User: Which surface of the bacterial divalent cation tolerance protein does this 70-residue minibinder cover?

Target: MQPIMVTTSCANLETAQEIATHLLNRRLVACAQVSGPVTSSYWWQGAITSEAEYLVVMKSVRSLFAQIVEQLTAIHPYEVPEIVATDIVRINDGYRDWLLAELHQG

Starting binder: QSFFEEILELAEEAVREGDDILIRLLYRKFIERASGRRAPSGGAASAEEVQEAAEAFLEFIERVAEEIRQ

Predicted starting complex, target first:
Amino acid sequence: MQPIMVTTSCANLETAQEIATHLLNRRLVACAQVSGPVTSSYWWQGAITSEAEYLVVMKSVRSLFAQIVEQLTAIHPYEVPEIVATDIVRINDGYRDWLLAELHQG
Amino acid sequence: QSFFEEILELAEEAVREGDDILIRLLYRKFIERASGRRAPSGGAASAEEVQEAAEAFLEFIERVAEEIRQ
């Protein structure tokens, strides 16, 4: 089981909290941290655009990533949402054991 | 099948399962797409556009709930 950290972003706090709860209820993530507002800057239609956003940072395992993408694609308000994962290369034993115990068997 | 029909299909399933969190997420998605919001972030919809989308979605949810009770 390879632990991963998954990040997505959205426009308001309530949506971020609901996304987190949706994925937690399905045992697709073991925890979710909502933060913000942050300023996101990006190229859009030929110009640099800046918007306030909220980040959802989640811990899961690599084997569940495809299901996380499927769920986020279905429910996320953005047409092209950020759904990015990184491998957790070091993790303390107690937290790893807890994380694996809470996840859906996938 | 249109994008809005896909959202409403998921919303019907969510109502049948009593998944209130999912219903709220689909409501926001419906409103944001009806108002023309685009990735990676959206713009503000007018008050009229928000109201019209909200009424359409809620009317659909009410119809599904009524069908379940029958």

Advisor: The binder's second helix lies across a helical patch that includes target E18, I19, H22 and I75. The binder loop that follows runs past target E79 and V80 to strands bearing Y42, W44 and E51. All structures and effects described here are model predictions, untested by experiment.

User: Take a mutant with F3I and S41I in the binder. F3, in the first helix, has no steady target contact. Loop residue S41 hydrogen-bonds to target Y42 and rests against E51.

Advisor: Predicted affinity is higher, so this becomes the working design. Neither isoleucine holds a steady contact, and binder K29 loses a hydrogen bond to the target H76 backbone, leaving the gain unexplained.

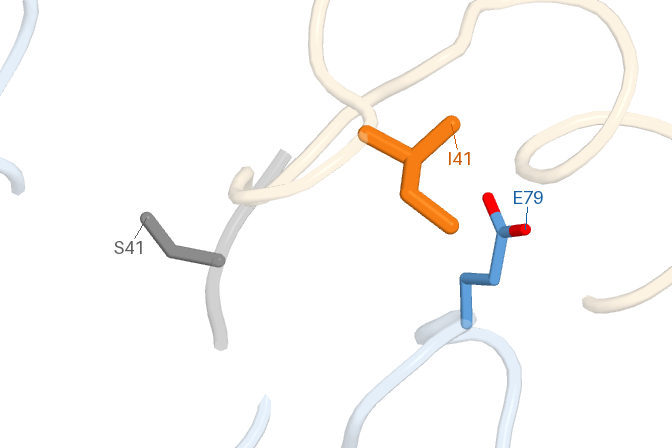
S41I near target E79, old binder overlaid on the new pose, with the old side chain gray, the new orange and target residues blue. The close-ups each come from a single predicted structure, whose polar contacts are dashed; the discussion ignores those that don't recur across predictions.

User: What about K29S with I41G? K29, in the second helix, hydrogen-bonds to the backbone of target T73 and A74 and packs along A74 through P77. I41 has no lasting partner.

Advisor: The pair lowers predicted affinity and is dropped. No reliable pose emerges. Serine may be too short to reach the backbone carbonyls that suit lysine, though glycine could also loosen the loop.

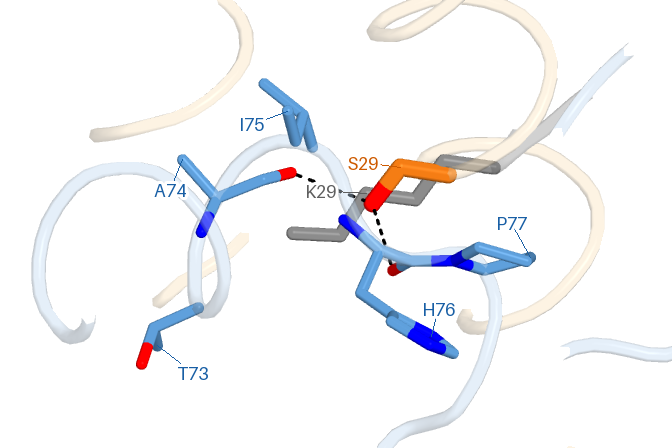
K29S with target T73 through P77.

User: And A39G with G42P, both in the loop? A39 now leans on target W44, while G42 touches nothing consistently.

Advisor: Predicted affinity is much higher, and both join the working design. G39 only grazes target Y78, and P42 grazes E51, but binder P40 gains target E51 and binder I41 gains T49. A flexible glycine and a rigid proline may together reshape the loop to fit the strands.

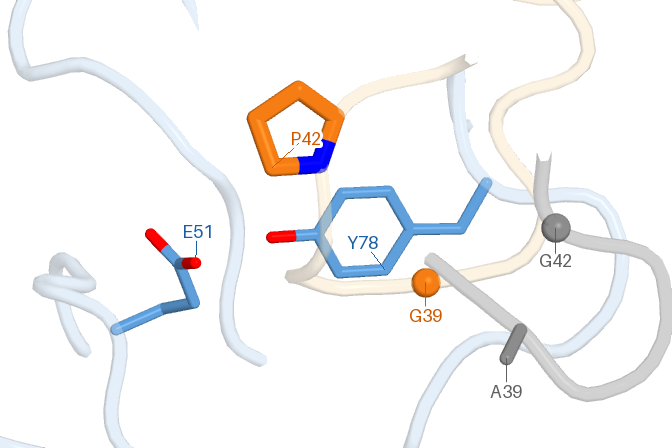
A39G and G42P with target E51 and Y78, old binder overlaid on the new pose.

User: Suppose we make R38Y and I41H. R38 forms a salt bridge and packs with target E79, and pairs backbone to backbone with E79 and V80. I41 now lies against target Y42, W44 and T49.

Advisor: This mutant has higher predicted affinity and becomes the working design. Y38 keeps the backbone pairing and packs on target W44, E79 and V80. H41 contacts and hydrogen-bonds to both Y42 and W44. Binder R37 also gains a backbone bond to target E79, and binder P42 replaces P40 against E51. Both new rings plausibly suit this aromatic patch, but their shares cannot be separated.

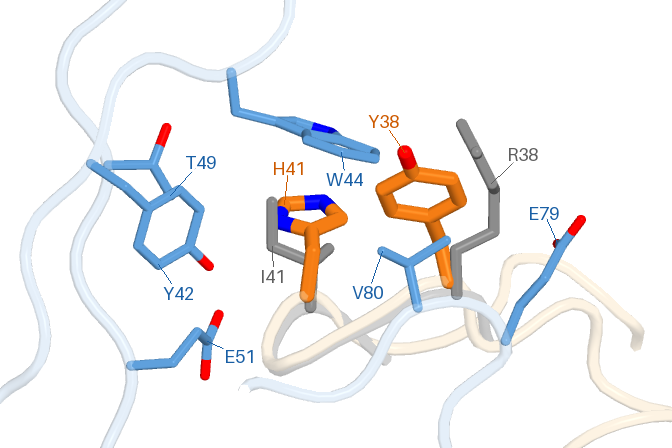
R38Y and I41H with target Y42, W44, T49, E51, E79 and V80.

User: How do R28Y and P42H fare? Helix residue R28 rests on target P77, and P42 on E51.

Advisor: Predicted affinity is far lower, so neither stays. Y28 shifts to target T15, and H42 hydrogen-bonds to E51. That bond may not repay the loss of proline's rigidity or of a positive charge near an acidic surface.

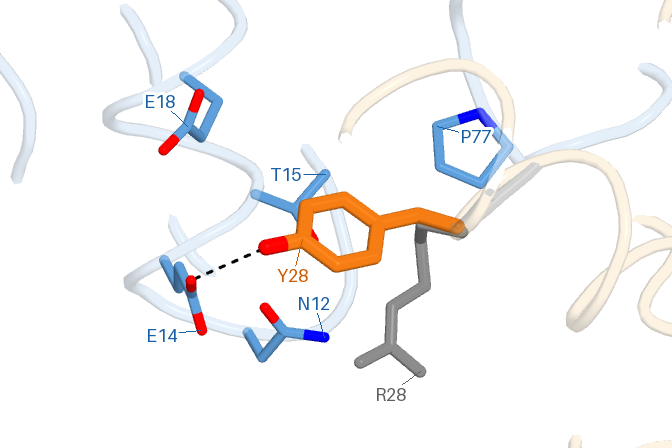
R28Y with target N12, E14, T15, E18 and P77.

User: Consider L22I and R37E. Helix residue L22 packs against target H22. Loop residue R37 lies on Y78 and bonds to the E79 backbone.

Advisor: They give much lower predicted affinity and are discarded. I22 keeps target H22 and adds I75, but E37 has no stable contact, and binder Y38 and H41 lose backbone hydrogen bonds. Repulsion from target E79 may dislodge the loop.

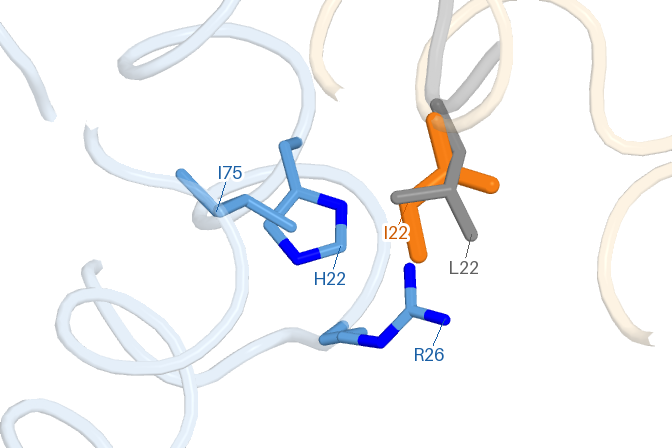
L22I with target H22, R26 and I75.

User: What happens with L25A and E32R in the second helix? L25 sits among target E18, I19, H22 and I75, and E32 touches P77.

Advisor: Predicted affinity ends up far lower, and the working design stands. The binder's placement becomes uncertain. Alanine probably leaves leucine's largely hydrophobic niche unfilled, although the charge reversal may contribute.

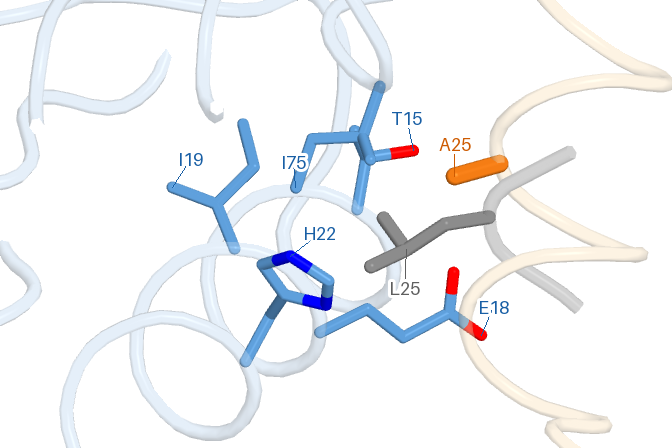
L25A with target T15, E18, I19, H22 and I75.

User: Try I21V with H41M. Helix residue I21 contacts target E18 and T21, while H41 packs and hydrogen-bonds with Y42 and W44.

Advisor: This one is set aside, with lower predicted affinity. V21 keeps both partners. M41 lies against target W44, T49 and E51 without either hydrogen bond, suggesting that a polar ring fits better than a flexible, greasy chain.

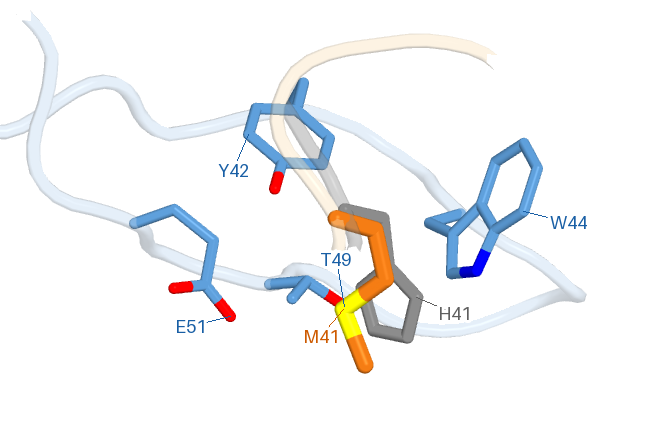
H41M with target Y42, W44, T49 and E51.

User: What if neighbours change together, as R28H and K29I? R28 touches target P77, and K29 bonds to the T73 and A74 backbone while lying along A74 through P77.

Advisor: The result is much lower predicted affinity, and neither is kept. There is no dependable pose to inspect. The pair removes two positive charges, and isoleucine's side chain cannot donate hydrogen bonds, which may unseat the helix.

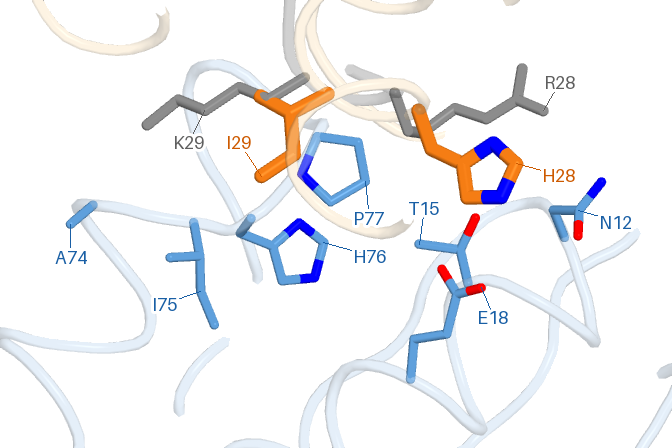
K29I and R28H with target N12, T15, E18 and A74 through P77.

User: And I21L with K29M? I21 packs on target E18 and T21, and K29 has those same bonds and packing.

Advisor: Predicted affinity is lower, so the working design is unchanged. L21 adds target H22. M29 still covers A74, I75 and P77, but loses H76 and the hydrogen bonds. Methionine seems to mimic lysine's stem without replacing its amino group.

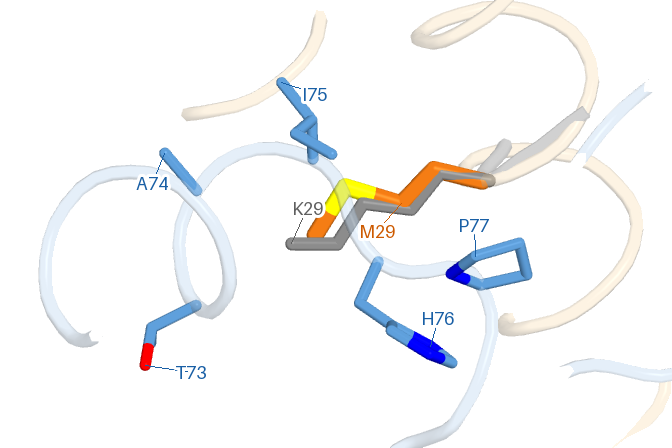
K29M with target T73 through P77.

User: How about L25I and Y38W? L25 contacts target E18, I19, H22 and I75. Y38 packs on W44, E79 and V80 and pairs with the backbone of the latter two.

Advisor: Predicted affinity is essentially unchanged, and the working design keeps L25 and Y38. Both replacements preserve those contacts, while binder L10 and L26 gain target A74 and I75, respectively. Each site apparently tolerates a similar bulky side chain.

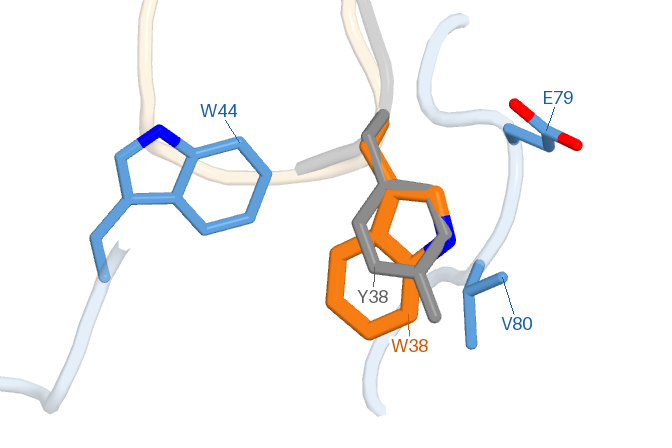
Y38W with target W44, E79 and V80.

User: Take R24K and R33H, in the second helix. R24 forms a salt bridge with target E18, and R33 lies against E79.

Advisor: Lower predicted affinity rules this mutant out. K24 touches E18 without the salt bridge, and H33 still packs on E79. Binder K29 trades its bond to target A74 for one to H76. Arginine's reach and broad charged tip may suit these glutamates better.

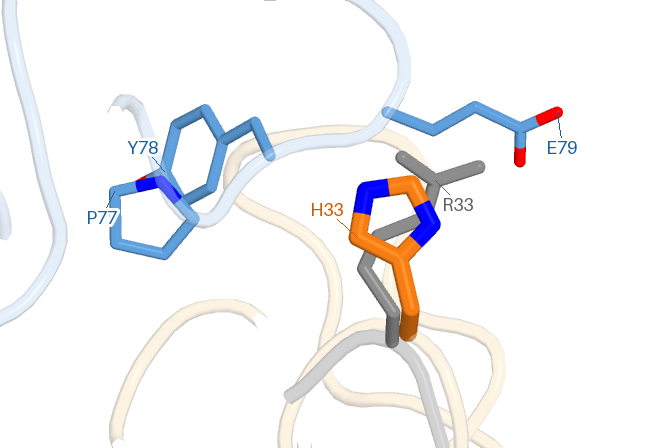
R33H with target P77, Y78 and E79.

User: What do R37M and P40F do? R37 rests on target Y78 and bonds to the E79 backbone. Loop residue P40 packs against Y42, E53 and Y78.

Advisor: They leave predicted affinity lower and are not adopted. M37 keeps only Y78, and F40 loses E53. Backbone bonding to target E79 passes from binder positions 37 and 38 to G39, so the loop appears to slip, perhaps for lack of proline's constraint.

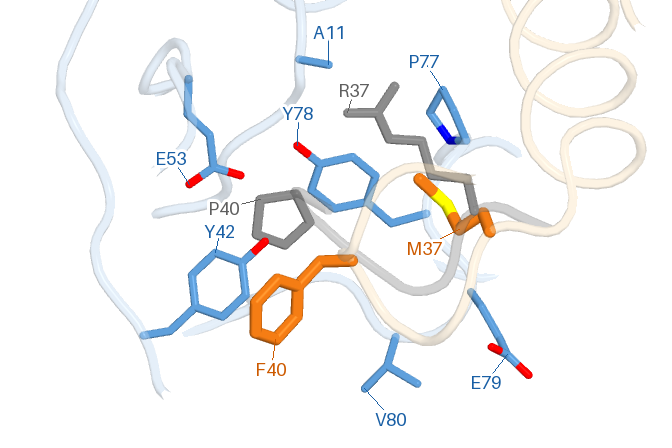
P40F and R37M with target A11, Y42, E53 and P77 through V80.

User: And L22A with R28K? L22 leans on target H22, and R28 on P77.

Advisor: Much lower predicted affinity follows, so both are rejected. K28 keeps P77 and adds salt bridges to target E14 and E18 and a hydrogen bond to T15. However, A22 scarcely reaches target H22, and binder R24 loses its E18 bridge. The added polar contacts may not make up for these losses.

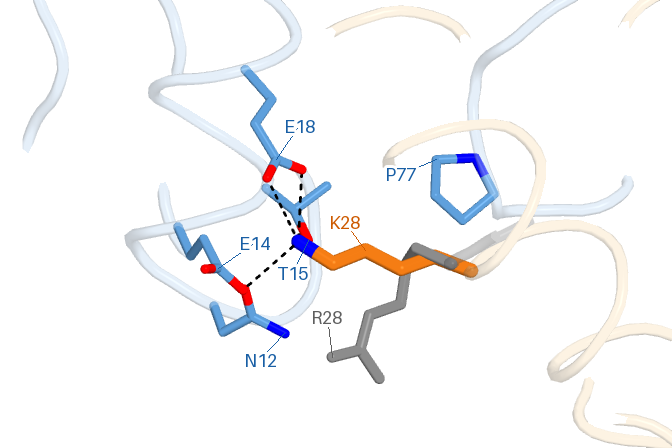
R28K with target N12, E14, T15, E18 and P77.

User: Suppose R33K comes with P40D. R33 contacts target E79, and P40 contacts Y42, E53 and Y78.

Advisor: For this pair, predicted affinity is far lower, and the working design holds. K33 forms a salt bridge with E79, but D40 brings a negative charge near that same glutamate, and binder R37 loses its contacts. Repulsion and the missing proline are plausible causes.

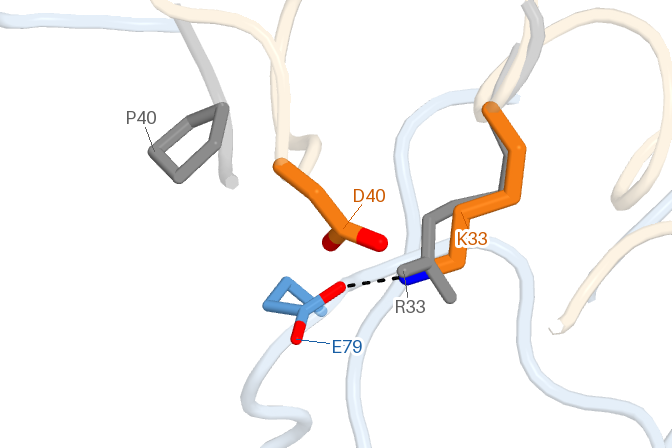
P40D and R33K with target E79, old binder overlaid on the new pose.

User: How does L22I fare alongside Y38V? L22 touches target H22. Y38 spans W44, E79 and V80, with backbone bonds to the last two.

Advisor: Predicted affinity is again much lower, and neither carries forward. I22 keeps H22, but V38 retains only packing on E79, with the backbone pairing gone. A large ring may be needed to seat the loop, though L22I appears in both this mutant and the R37E one and could share the blame.

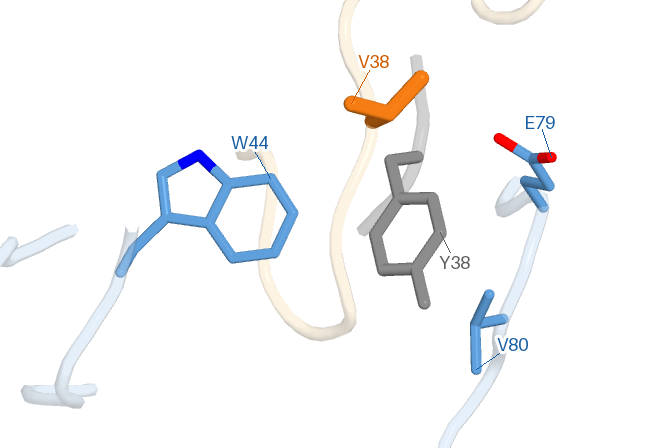
Y38V with target W44, E79 and V80.

User: What about D19Q and R24H? D19, in the loop before the second helix, forms a salt bridge with target R26, as R24 does with E18.

Advisor: The mutant comes out lower in predicted affinity and is dropped. Each salt bridge becomes a hydrogen bond to the same partner, suggesting that complementary charge matters at one or both sites.

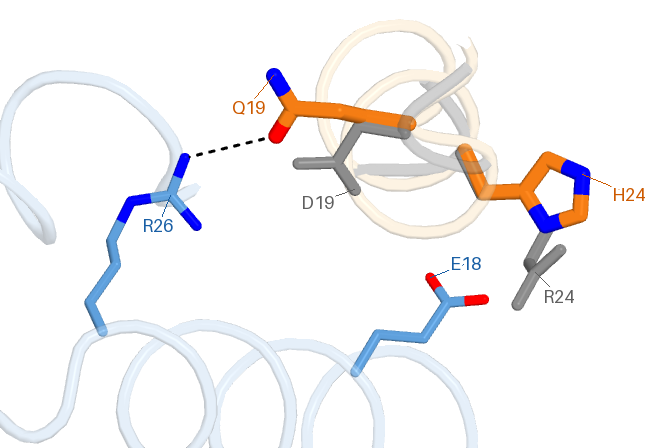
R24H and D19Q with target E18 and R26.

User: Consider K29A with R37Q. K29 bonds to the target T73 and A74 backbone and covers A74 through P77. R37 packs on Y78 and bonds to the E79 backbone.

Advisor: With far lower predicted affinity, it does not replace the working design. Q37 preserves both contacts, whereas A29 touches only I75, and binder R28 moves from target P77 to T15 and E18. Losing lysine is the likelier cause, consistent with the other position 29 mutants.

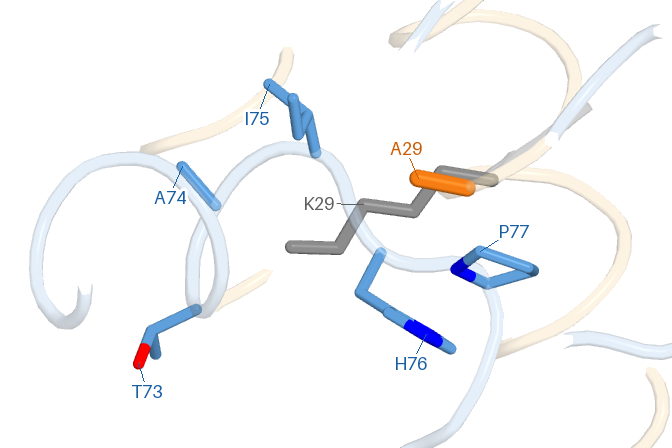
K29A with target T73 through P77.

User: And R24D with R33K? R24 has its salt bridge to target E18, and R33 packs on E79.

Advisor: These make predicted affinity much lower and are left out. D24 places like charge beside E18, probably repelling it. K33 bridges to target E79, yet binder R37 and Y38 lose their backbone bonds there, so R33K may also cost something.

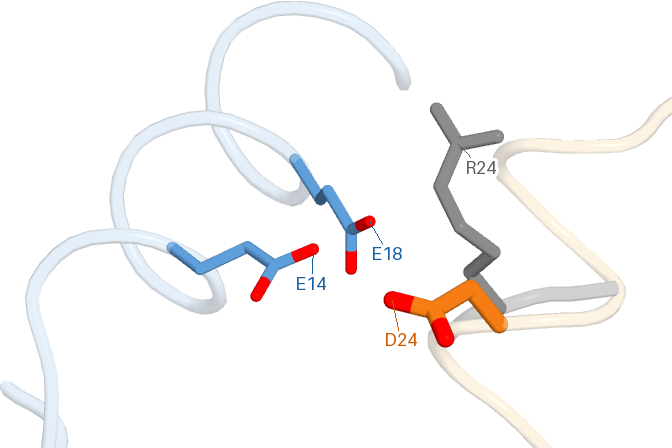
R24D with target E14 and E18.

User: Which design is best overall?

Advisor: The one carrying F3I, R38Y, A39G, S41H and G42P. Its predicted affinity is much higher than the starting binder's, and its interface is confidently modelled.

Final binder: QSIFEEILELAEEAVREGDDILIRLLYRKFIERASGRYGPHPGAASAEEVQEAAEAFLEFIERVAEEIRQ

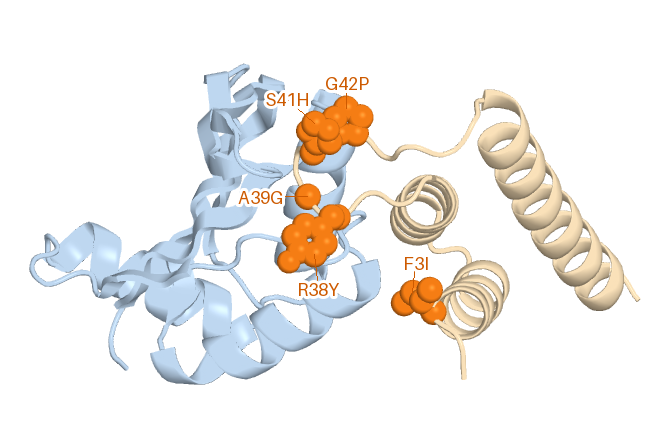
The final complex, target pale blue and binder pale orange, with side chains that differ from the start as orange spheres.

User: So what does this target want from a binder?

Advisor: Substitutions came in pairs, so individual preferences are inferences. Along the binder's helix, the predictions favor leucine or isoleucine at 25 against target I19, H22 and I75, isoleucine at 21, leucine at 22, and lysine at 29 to bond to the T73 and A74 backbone. They favor opposite charges, with binder D19 facing target R26 and binder R24 facing E18, and retaining arginine at 28, 33 and 37.

In the loop, they favor a large aromatic at 38, pairing with the backbone of target E79 and V80, and histidine at 41 against Y42 and W44, supported by glycine at 39 and prolines at 40 and 42. They argue against shrinking binder positions 22, 25, 29 or 38, replacing those prolines, or placing acidic side chains near target E18 or E79.